# Mutating a minibinder against a bacterial UBC core domain-containing protein

The target was a UBC core domain-containing protein from bacteria.

Target sequence: MSPKVEQAIAELRASFPDCSIAVRDDNEGGAYVTVDGVSLGDGWSPSTTWVGFRITFQYPSADVYPHFVSQDLRRTNGAPLPPNMTACVFETRSAYQVSRRSNRLNAALDTAALKLHKVVCWLKEQA

Starting binder sequence: SRDAFFERTLAEAQFSEETAEAFRALVAQLSDEEIEEIARSLLRGEPIPAIDGLSDEQKRAVRVVFAAYLRELEAQQ

Backbone model:
């Protein structure tokens, strides 16, 4: 993994100390990351999920996008999922892809940890 | 405590002592309410004038630590 990708992983571990973080080297200088035990609150069933994403070797110049969540997620109120959550596979797991691209990427400031916080916050707001 | 959370997060994220010192100086000027408001602005992608004078490394530390702190506070509710 590149030094910038290693730094991103350290920041993720620091920011989500209650979560289990699995990292798989992509053998191209980046990583596949799965953050497990992410709380989404009572608007979702189950109320926790794993969140997966890839950090490429071009990071931080490349956005961390998209993110993936467990395909077993349902809205507690029974509403359909938002249209930017689409069925797919991530690292052999059934997933929903959550597509939230940075419109004005700031390579110094738009860290993998901050992007994960934003995706989690957005998911909580959909409930 | 808040300060213990900040120090642990800075260390685990491997920020330099220079960056940690600048972070502490900033936090000494802010109330708990101001820190929470900054963290919410980070998540909304809004401008944060309070940190405009910081280096990019120092701004990154604020973003990582304040977002993590807001999440920690919400988990305690």
């Amino acid at each position: 993994m590149s030094p910038k990708v290693e730094q991103a992983i350290a920041e993720l571990r620091a920011s989500f100390p209650d979560c289990s973080i699995a990292v798989r080297d992509d053998n191209e200088g980046g990583a596949y990351v799965t953050v497990d035990g992410v709380s989404l609150g009572d608007g979702w069933s189950p109320s926790t999920t794993w969140v997966g994403f890839r950090i490429t070797f071009q990071y931080p110049s490349a956005d961390v996008y998209p993110h993936f969540v467990s395909q077993d997620l349902r809205r507690t109120n029974g509403a359909p999922l938002p249209p930017n959550m689409t069925a797919c596979v991530f690292e052999t797991r059934s997933a929903y892809q959550v597509s939230r691209r940075s419109n004005r990427l700031n390579a110094a400031l738009d860290t993998a940890a901050l992007k994960l916080h934003k995706v989690v916050c957005w998911l909580k707001e959909q409930a | 405590s808040r300060d213990a959370f900040f120090e642990r997060t800075l260390a685990e994220a491997q920020f330099s002592e220079e960056t940690a010192e600048a972070f502490r100086a900033l936090v000494a000027q802010l109330s708990d309410e101001e820190i929470e408001e900054i963290a919410r602005s980070l998540l909304r992608g809004e401008p944060i004038p309070a940190i405009d004078g910081l280096s990019d490394e120092q701004k990154r530390a604020v973003r990582v630590v304040f977002a993590a702190y807001l999440r920690e506070l919400e988990a305690q509710q």

All structures and binding outcomes here were computed predictions, not measurements.

## Candidate 1: Glu12Asn + Asp56Lys

The verdict on Glu12Asn + Asp56Lys was sharply reduced predicted binding. Binder position 12, in helix 1, still lay against target Ala14, and position 56, in helix 4, against target Ala108, so the contacts did not explain the loss. Both mutations removed negative charge, which may have mattered, but their effects could not be separated. The starting sequence remained the working design.

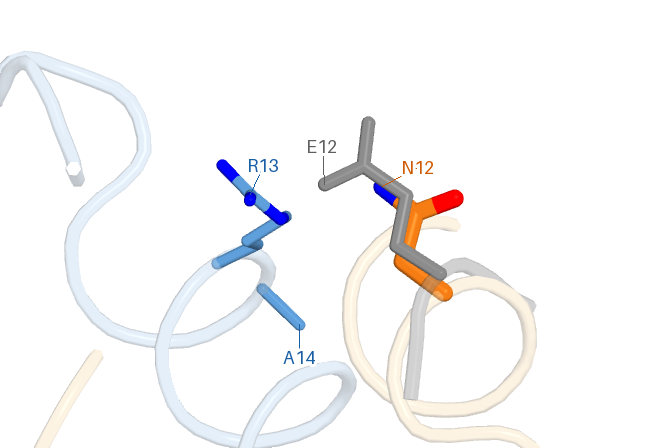
Glu12Asn beside target Arg13 and Ala14, with the old side chain in gray, the new one in orange and target residues in blue. These views use one predicted model apiece and draw its polar contacts as dashes; the description keeps to bonds found in a majority of the models.

## Candidate 2: Thr9Ala + Arg63Tyr

With Thr9Ala + Arg63Tyr, modelled binding went up. In helix 1, the smaller Ala9 only grazed target Ala14, where threonine had rested. In helix 4, Tyr63 kept arginine's contact with target Leu109 and also reached Leu114, a nonpolar pair that may suit a ring better than a charge. Binder Glu12 also met target Arg13, and the backbone of binder Val64 hydrogen-bonded to target Ser15. Neither mutation could take sole credit, and both entered the working design.

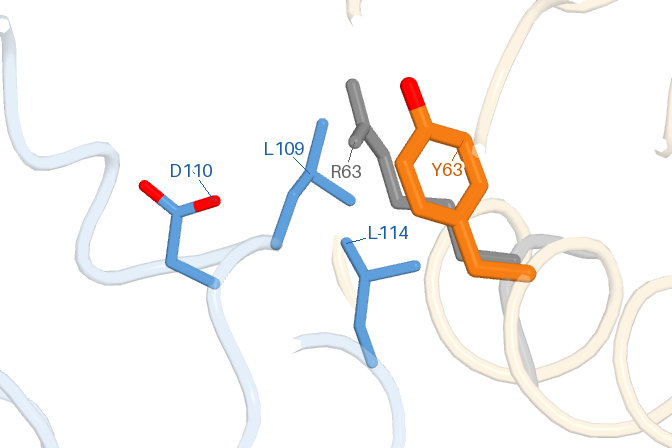
Arg63Tyr with target Leu109, Asp110 and Leu114.

## Candidate 3: Ala13Asp + Leu43Phe

The takeaway for Ala13Asp + Leu43Phe was that predicted binding deteriorated badly. Binder Ala13 had sat against target Glu11, with a backbone hydrogen bond to target Gln7, while Leu43 in helix 3 touched target His117. The mutant could not be placed reliably. Repulsion between aspartate and Glu11, or crowding by phenylalanine, were possible causes. Neither mutation was kept.

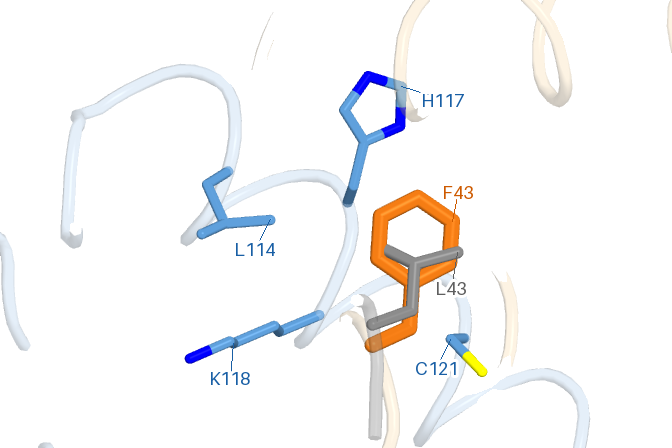
Leu43Phe with target Leu114, His117, Lys118 and Cys121.

## Candidate 4: Arg60Leu

On this prediction, Arg60Leu made binding much weaker. Arg60, in helix 4, had formed a salt bridge with target Glu11 and leaned on Thr111. Leucine could offer no charge, and the binder adopted a different pose, with Leu60 against target Ser15, Phe16 and His117. This suggested that the arginine helped position the binder, and it stayed.

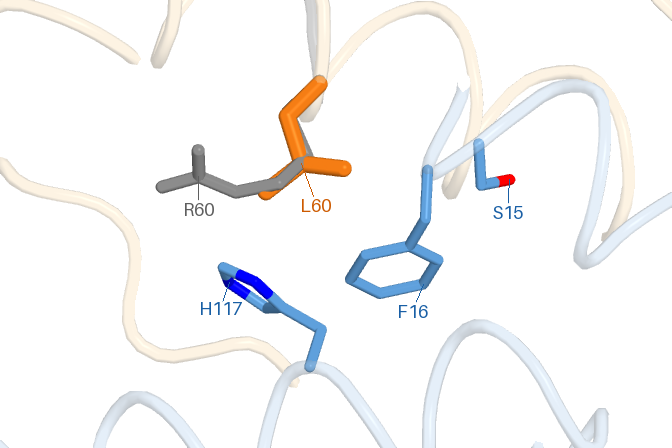
Arg60Leu near target Ser15, Phe16 and His117, with the old binder laid onto the new pose.

## Candidate 5: Arg71Tyr

With Arg71Tyr in place, the binder was predicted to bind better. Arg71, in helix 4, had touched target Phe16 and His117 and paired with Asp18. Tyrosine gave up that salt bridge, kept the other contacts, and reached target Val120 and Ser39, hydrogen-bonding to the latter's backbone. Binder Leu43 gained target Lys118, although Val64 lost its hydrogen bond and binder Glu72 came near the like-charged Asp18. An uncharged residue may have suited this partly nonpolar patch better. Tyr71 was carried forward.

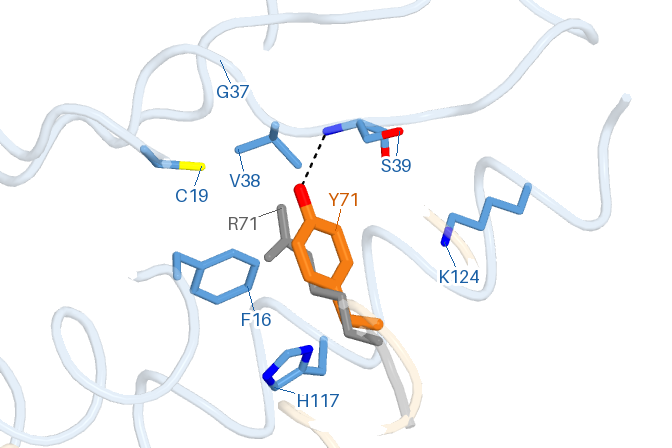
Arg71Tyr among target residues including Phe16, Ser39 and His117.

## Candidate 6: Ala20Lys

Predicted affinity for the Ala20Lys variant stayed about the same. Position 20, in binder helix 2, made no lasting contact with the target as either residue, which probably explained why the added length and charge mattered little. The working design kept alanine.

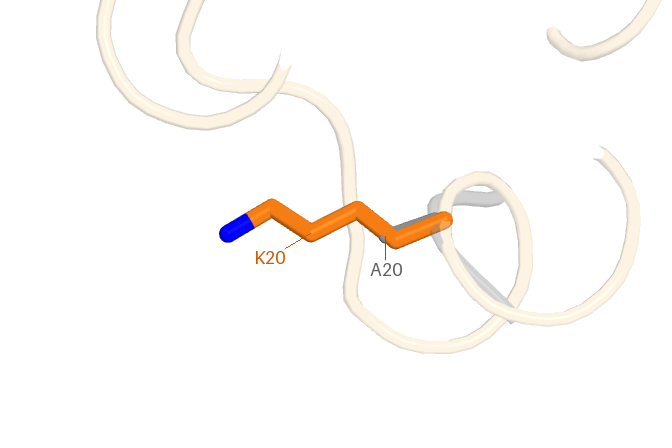
Ala20Lys, with no target residue close enough to be drawn.

## Candidate 7: Tyr63Ala

The computed verdict on Tyr63Ala was essentially unchanged binding. Alanine still touched target Leu109 but lost Leu114, while binder Phe15 and Leu42 picked up target Glu11 and Leu109, respectively. The ring therefore seemed dispensable, and the gain in candidate 2 may have come from removing arginine or from Thr9Ala. Tyr63 remained in the working design.

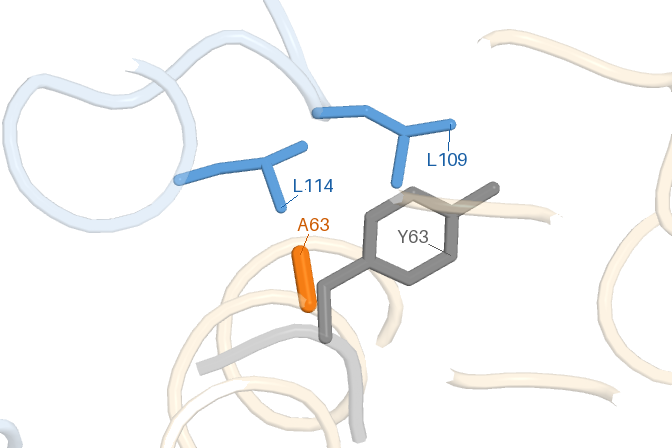
Tyr63Ala beside target Leu109 and Leu114.

## Candidate 8: Leu42Ile + Ala67Leu

With Leu42Ile + Ala67Leu, predicted binding rose. Position 42, in helix 3, only brushed target Leu114 and Lys118 before and after, and position 67, in helix 4, stayed against target His117. Elsewhere, binder Lys59 met target Leu109, and Val64 recovered its backbone hydrogen bond to target Ser15. The larger leucine may have covered the histidine ring more fully, but neither mutation was tested alone. Both joined the working design.

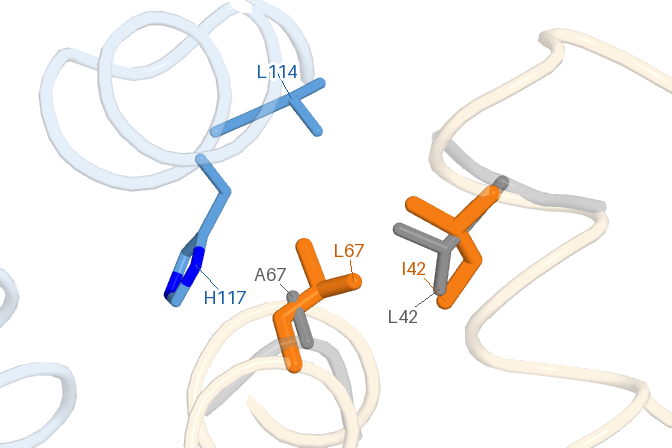
Ala67Leu and Leu42Ile with target Leu114 and His117.

## Candidate 9: Arg60Tyr + Glu72Tyr

For Arg60Tyr + Glu72Tyr, the takeaway was a steep decline in modelled binding. In the working design, Arg60 hydrogen-bonded to the backbone of target Ala108 and rested on Thr111, while binder Glu72 sat near target Asp18. The mutant yielded no dependable pose from which to read new contacts. Given candidate 4, losing arginine was the likelier cause, though Tyr72 could have contributed. Both were dropped.

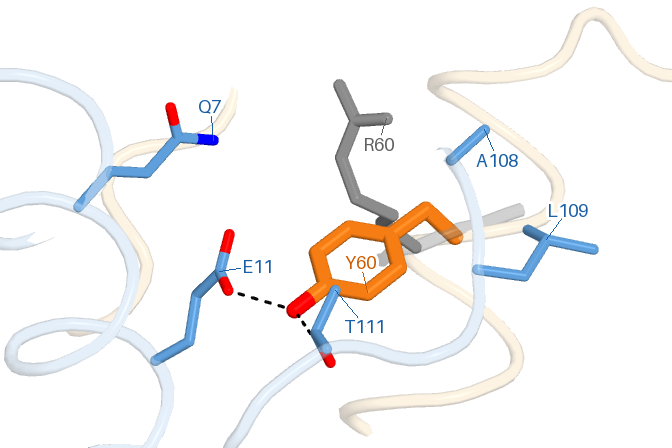
Arg60Tyr with target Gln7, Glu11, Ala108, Leu109 and Thr111.

## Candidate 10: Leu43Trp

As modelled, Leu43Trp made binding far weaker. Leu43 had nestled against target His117, Lys118 and Cys121. Tryptophan lost Lys118 but kept the others and added a backbone hydrogen bond to His117. Binder Tyr71 lost both its contact and its hydrogen bond with target Ser39, and gains elsewhere, including a salt bridge from binder Arg60 to target Glu11, did not compensate. The bulky indole plausibly shifted the interface, and Leu43 was retained.

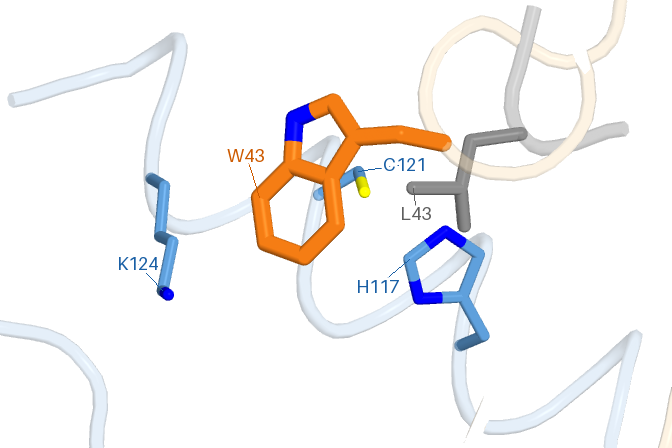
Leu43Trp near target His117, Cys121 and Lys124, with the old binder laid onto the new pose.

## Candidate 11: Glu12Thr

Carrying Glu12Thr, the binder was expected to bind about as well as before. Threonine lay against target Arg13 and Ala14 just as glutamate had, and binder Phe5 and Val64 gained target Pro17 and Ala14, respectively. Negative charge thus seemed unnecessary at position 12. That cast some suspicion on Asp56Lys in candidate 1, although asparagine was never tested alone. The working design kept Glu12.

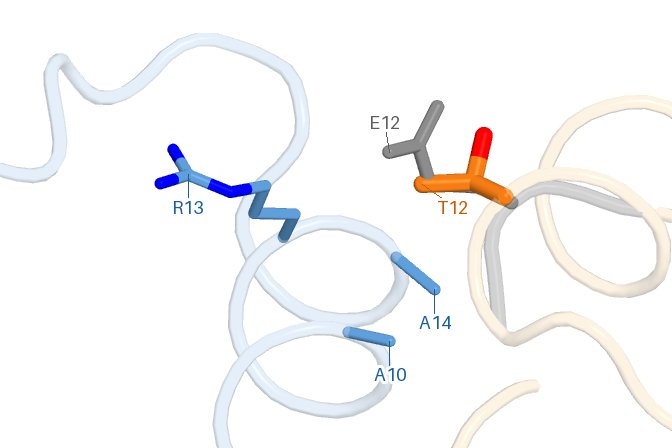
Glu12Thr beside target Ala10, Arg13 and Ala14.

## Candidate 12: Arg60Tyr + Tyr71Phe

Predicted affinity for the Arg60Tyr + Tyr71Phe variant fell steeply. The mutations removed the groups that had hydrogen-bonded to the target backbone at Ala108 and Ser39, and no trustworthy arrangement of the complex emerged. Arg60Tyr, shared with candidate 9, was again the stronger suspect, but the missing hydroxyl at position 71 was not assessed separately. Neither mutation was adopted.

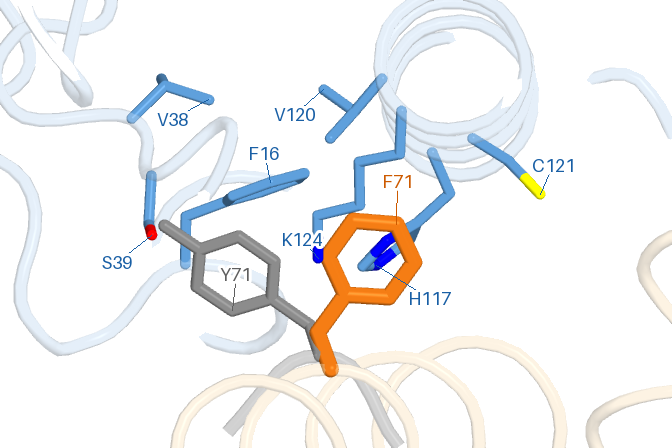
Tyr71Phe among target residues including Phe16, Ser39, His117 and Val120.

## Candidate 13: Arg60Leu + Glu74Asp

The verdict on Arg60Leu + Glu74Asp was greatly reduced computed binding. As in candidate 4, the pose changed, with position 60 now leaving target Ala108 and Thr111 for Ser15, Phe16 and His117. Glu74, in helix 4, had formed a salt bridge with target Lys124, whereas Asp74 found no stable partner, whether through its shorter reach or the new pose. Arg60Leu was probably enough to explain the loss, and the pair was discarded.

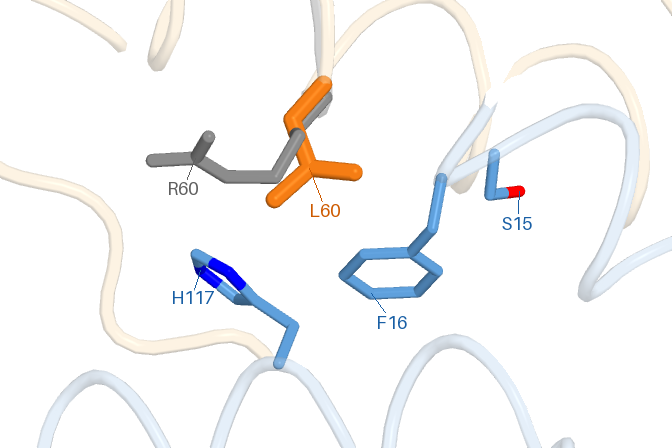
Arg60Leu with target Ser15, Phe16 and His117, the old binder overlaid on the new pose.

## Candidate 14: Tyr71Thr

With Tyr71Thr, predicted binding roughly stayed put. Threonine only skimmed target His117 and gave up tyrosine's contacts with Phe16, Ser39 and Val120, including the hydrogen bond. Binder Val64 gained target Ala14. The lost contacts apparently contributed less than their extent suggested. The working design kept Tyr71.

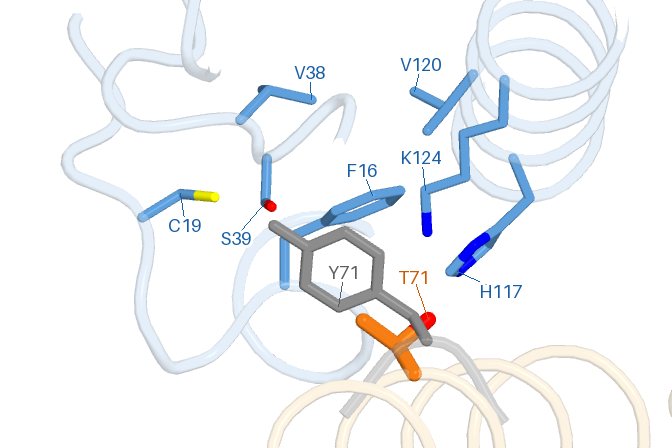
Tyr71Thr with nearby target residues including Phe16, Ser39, His117 and Val120.

## Candidate 15: Tyr71Ala

The takeaway for Tyr71Ala was that modelled binding held about steady. Alanine kept none of tyrosine's target contacts consistently, and binder Val64 again picked up target Ala14. Together with threonine, this suggested that candidate 5 owed more to removing arginine than to adding a ring, although the working design had since acquired Ile42 and Leu67. The mutation was not carried forward.

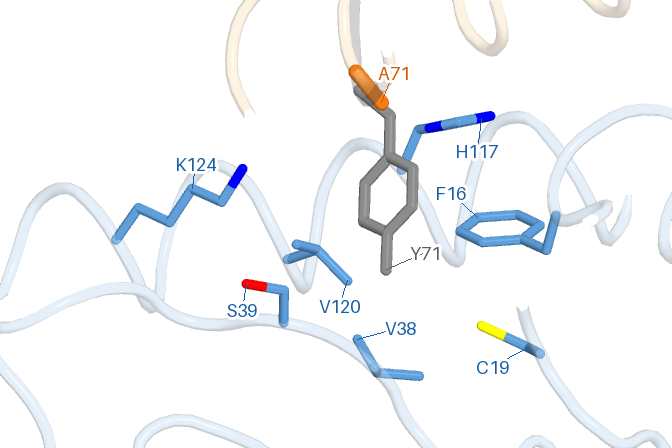
Tyr71Ala shown with target residues including Phe16, Ser39, His117 and Val120.

## Candidate 16: Glu72Leu

On this prediction, Glu72Leu made little difference to binding. Glu72, in helix 4, had held a negative charge close to target Asp18. Leucine removed that charge and settled against target Pro17 and Asp18, while binder Val64 gained target Ala14. The repulsion may have been mild, perhaps softened by solvent. Glu72 stayed.

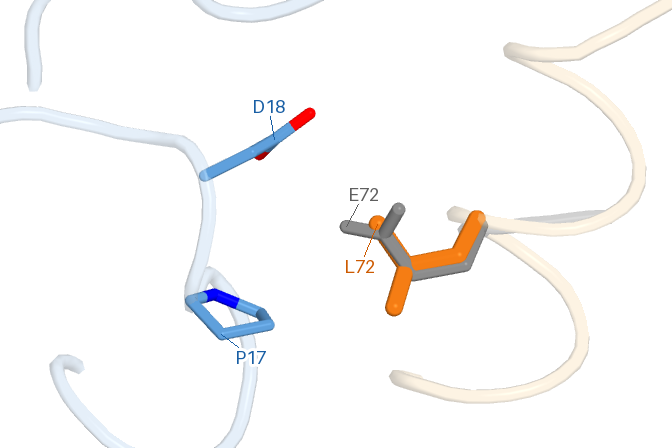
Glu72Leu beside target Pro17 and Asp18.

## The final design

The best design was candidate 8, carrying Thr9Ala + Leu42Ile + Arg63Tyr + Ala67Leu + Arg71Tyr relative to the start. It was predicted to bind far better than the starting binder, and its interface was modelled with confidence.

Final sequence: SRDAFFERALAEAQFSEETAEAFRALVAQLSDEEIEEIARSILRGEPIPAIDGLSDEQKRAVYVVFLAYLYELEAQQ

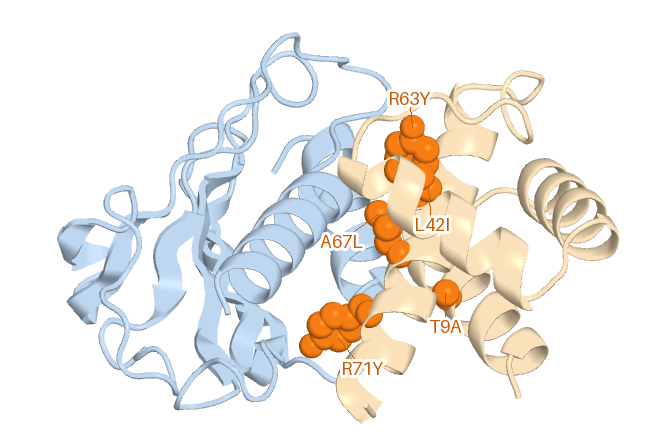
The whole final complex, with the target in pale blue, the binder in pale orange and side chains that differ from the start as orange spheres.

## What the predictions favored

Binder helix 4 carried most of the interface, supported by Leu43 in helix 3 and positions 12 and 13 in helix 1. The clearest preference was for Arg60, a long, positive hydrogen-bond donor near target Glu11, Ala108 and Thr111. Every candidate with leucine or tyrosine there fared far worse.

Around target His117, the predictions favored medium-sized aliphatic side chains: Leu43, and Leu67 as introduced together with Ile42. Binder positions 63 and 71 appeared better uncharged than as arginine, with tyrosine retained but alanine about as good at either. Positions 12, 20 and 72 tolerated threonine, lysine and leucine, respectively, without benefit.

The predictions argued most directly against replacing Arg60 or placing tryptophan at position 43. Glu12Asn + Asp56Lys and Ala13Asp + Leu43Phe were also strongly disfavored, though the responsible mutation in each pair remained unresolved.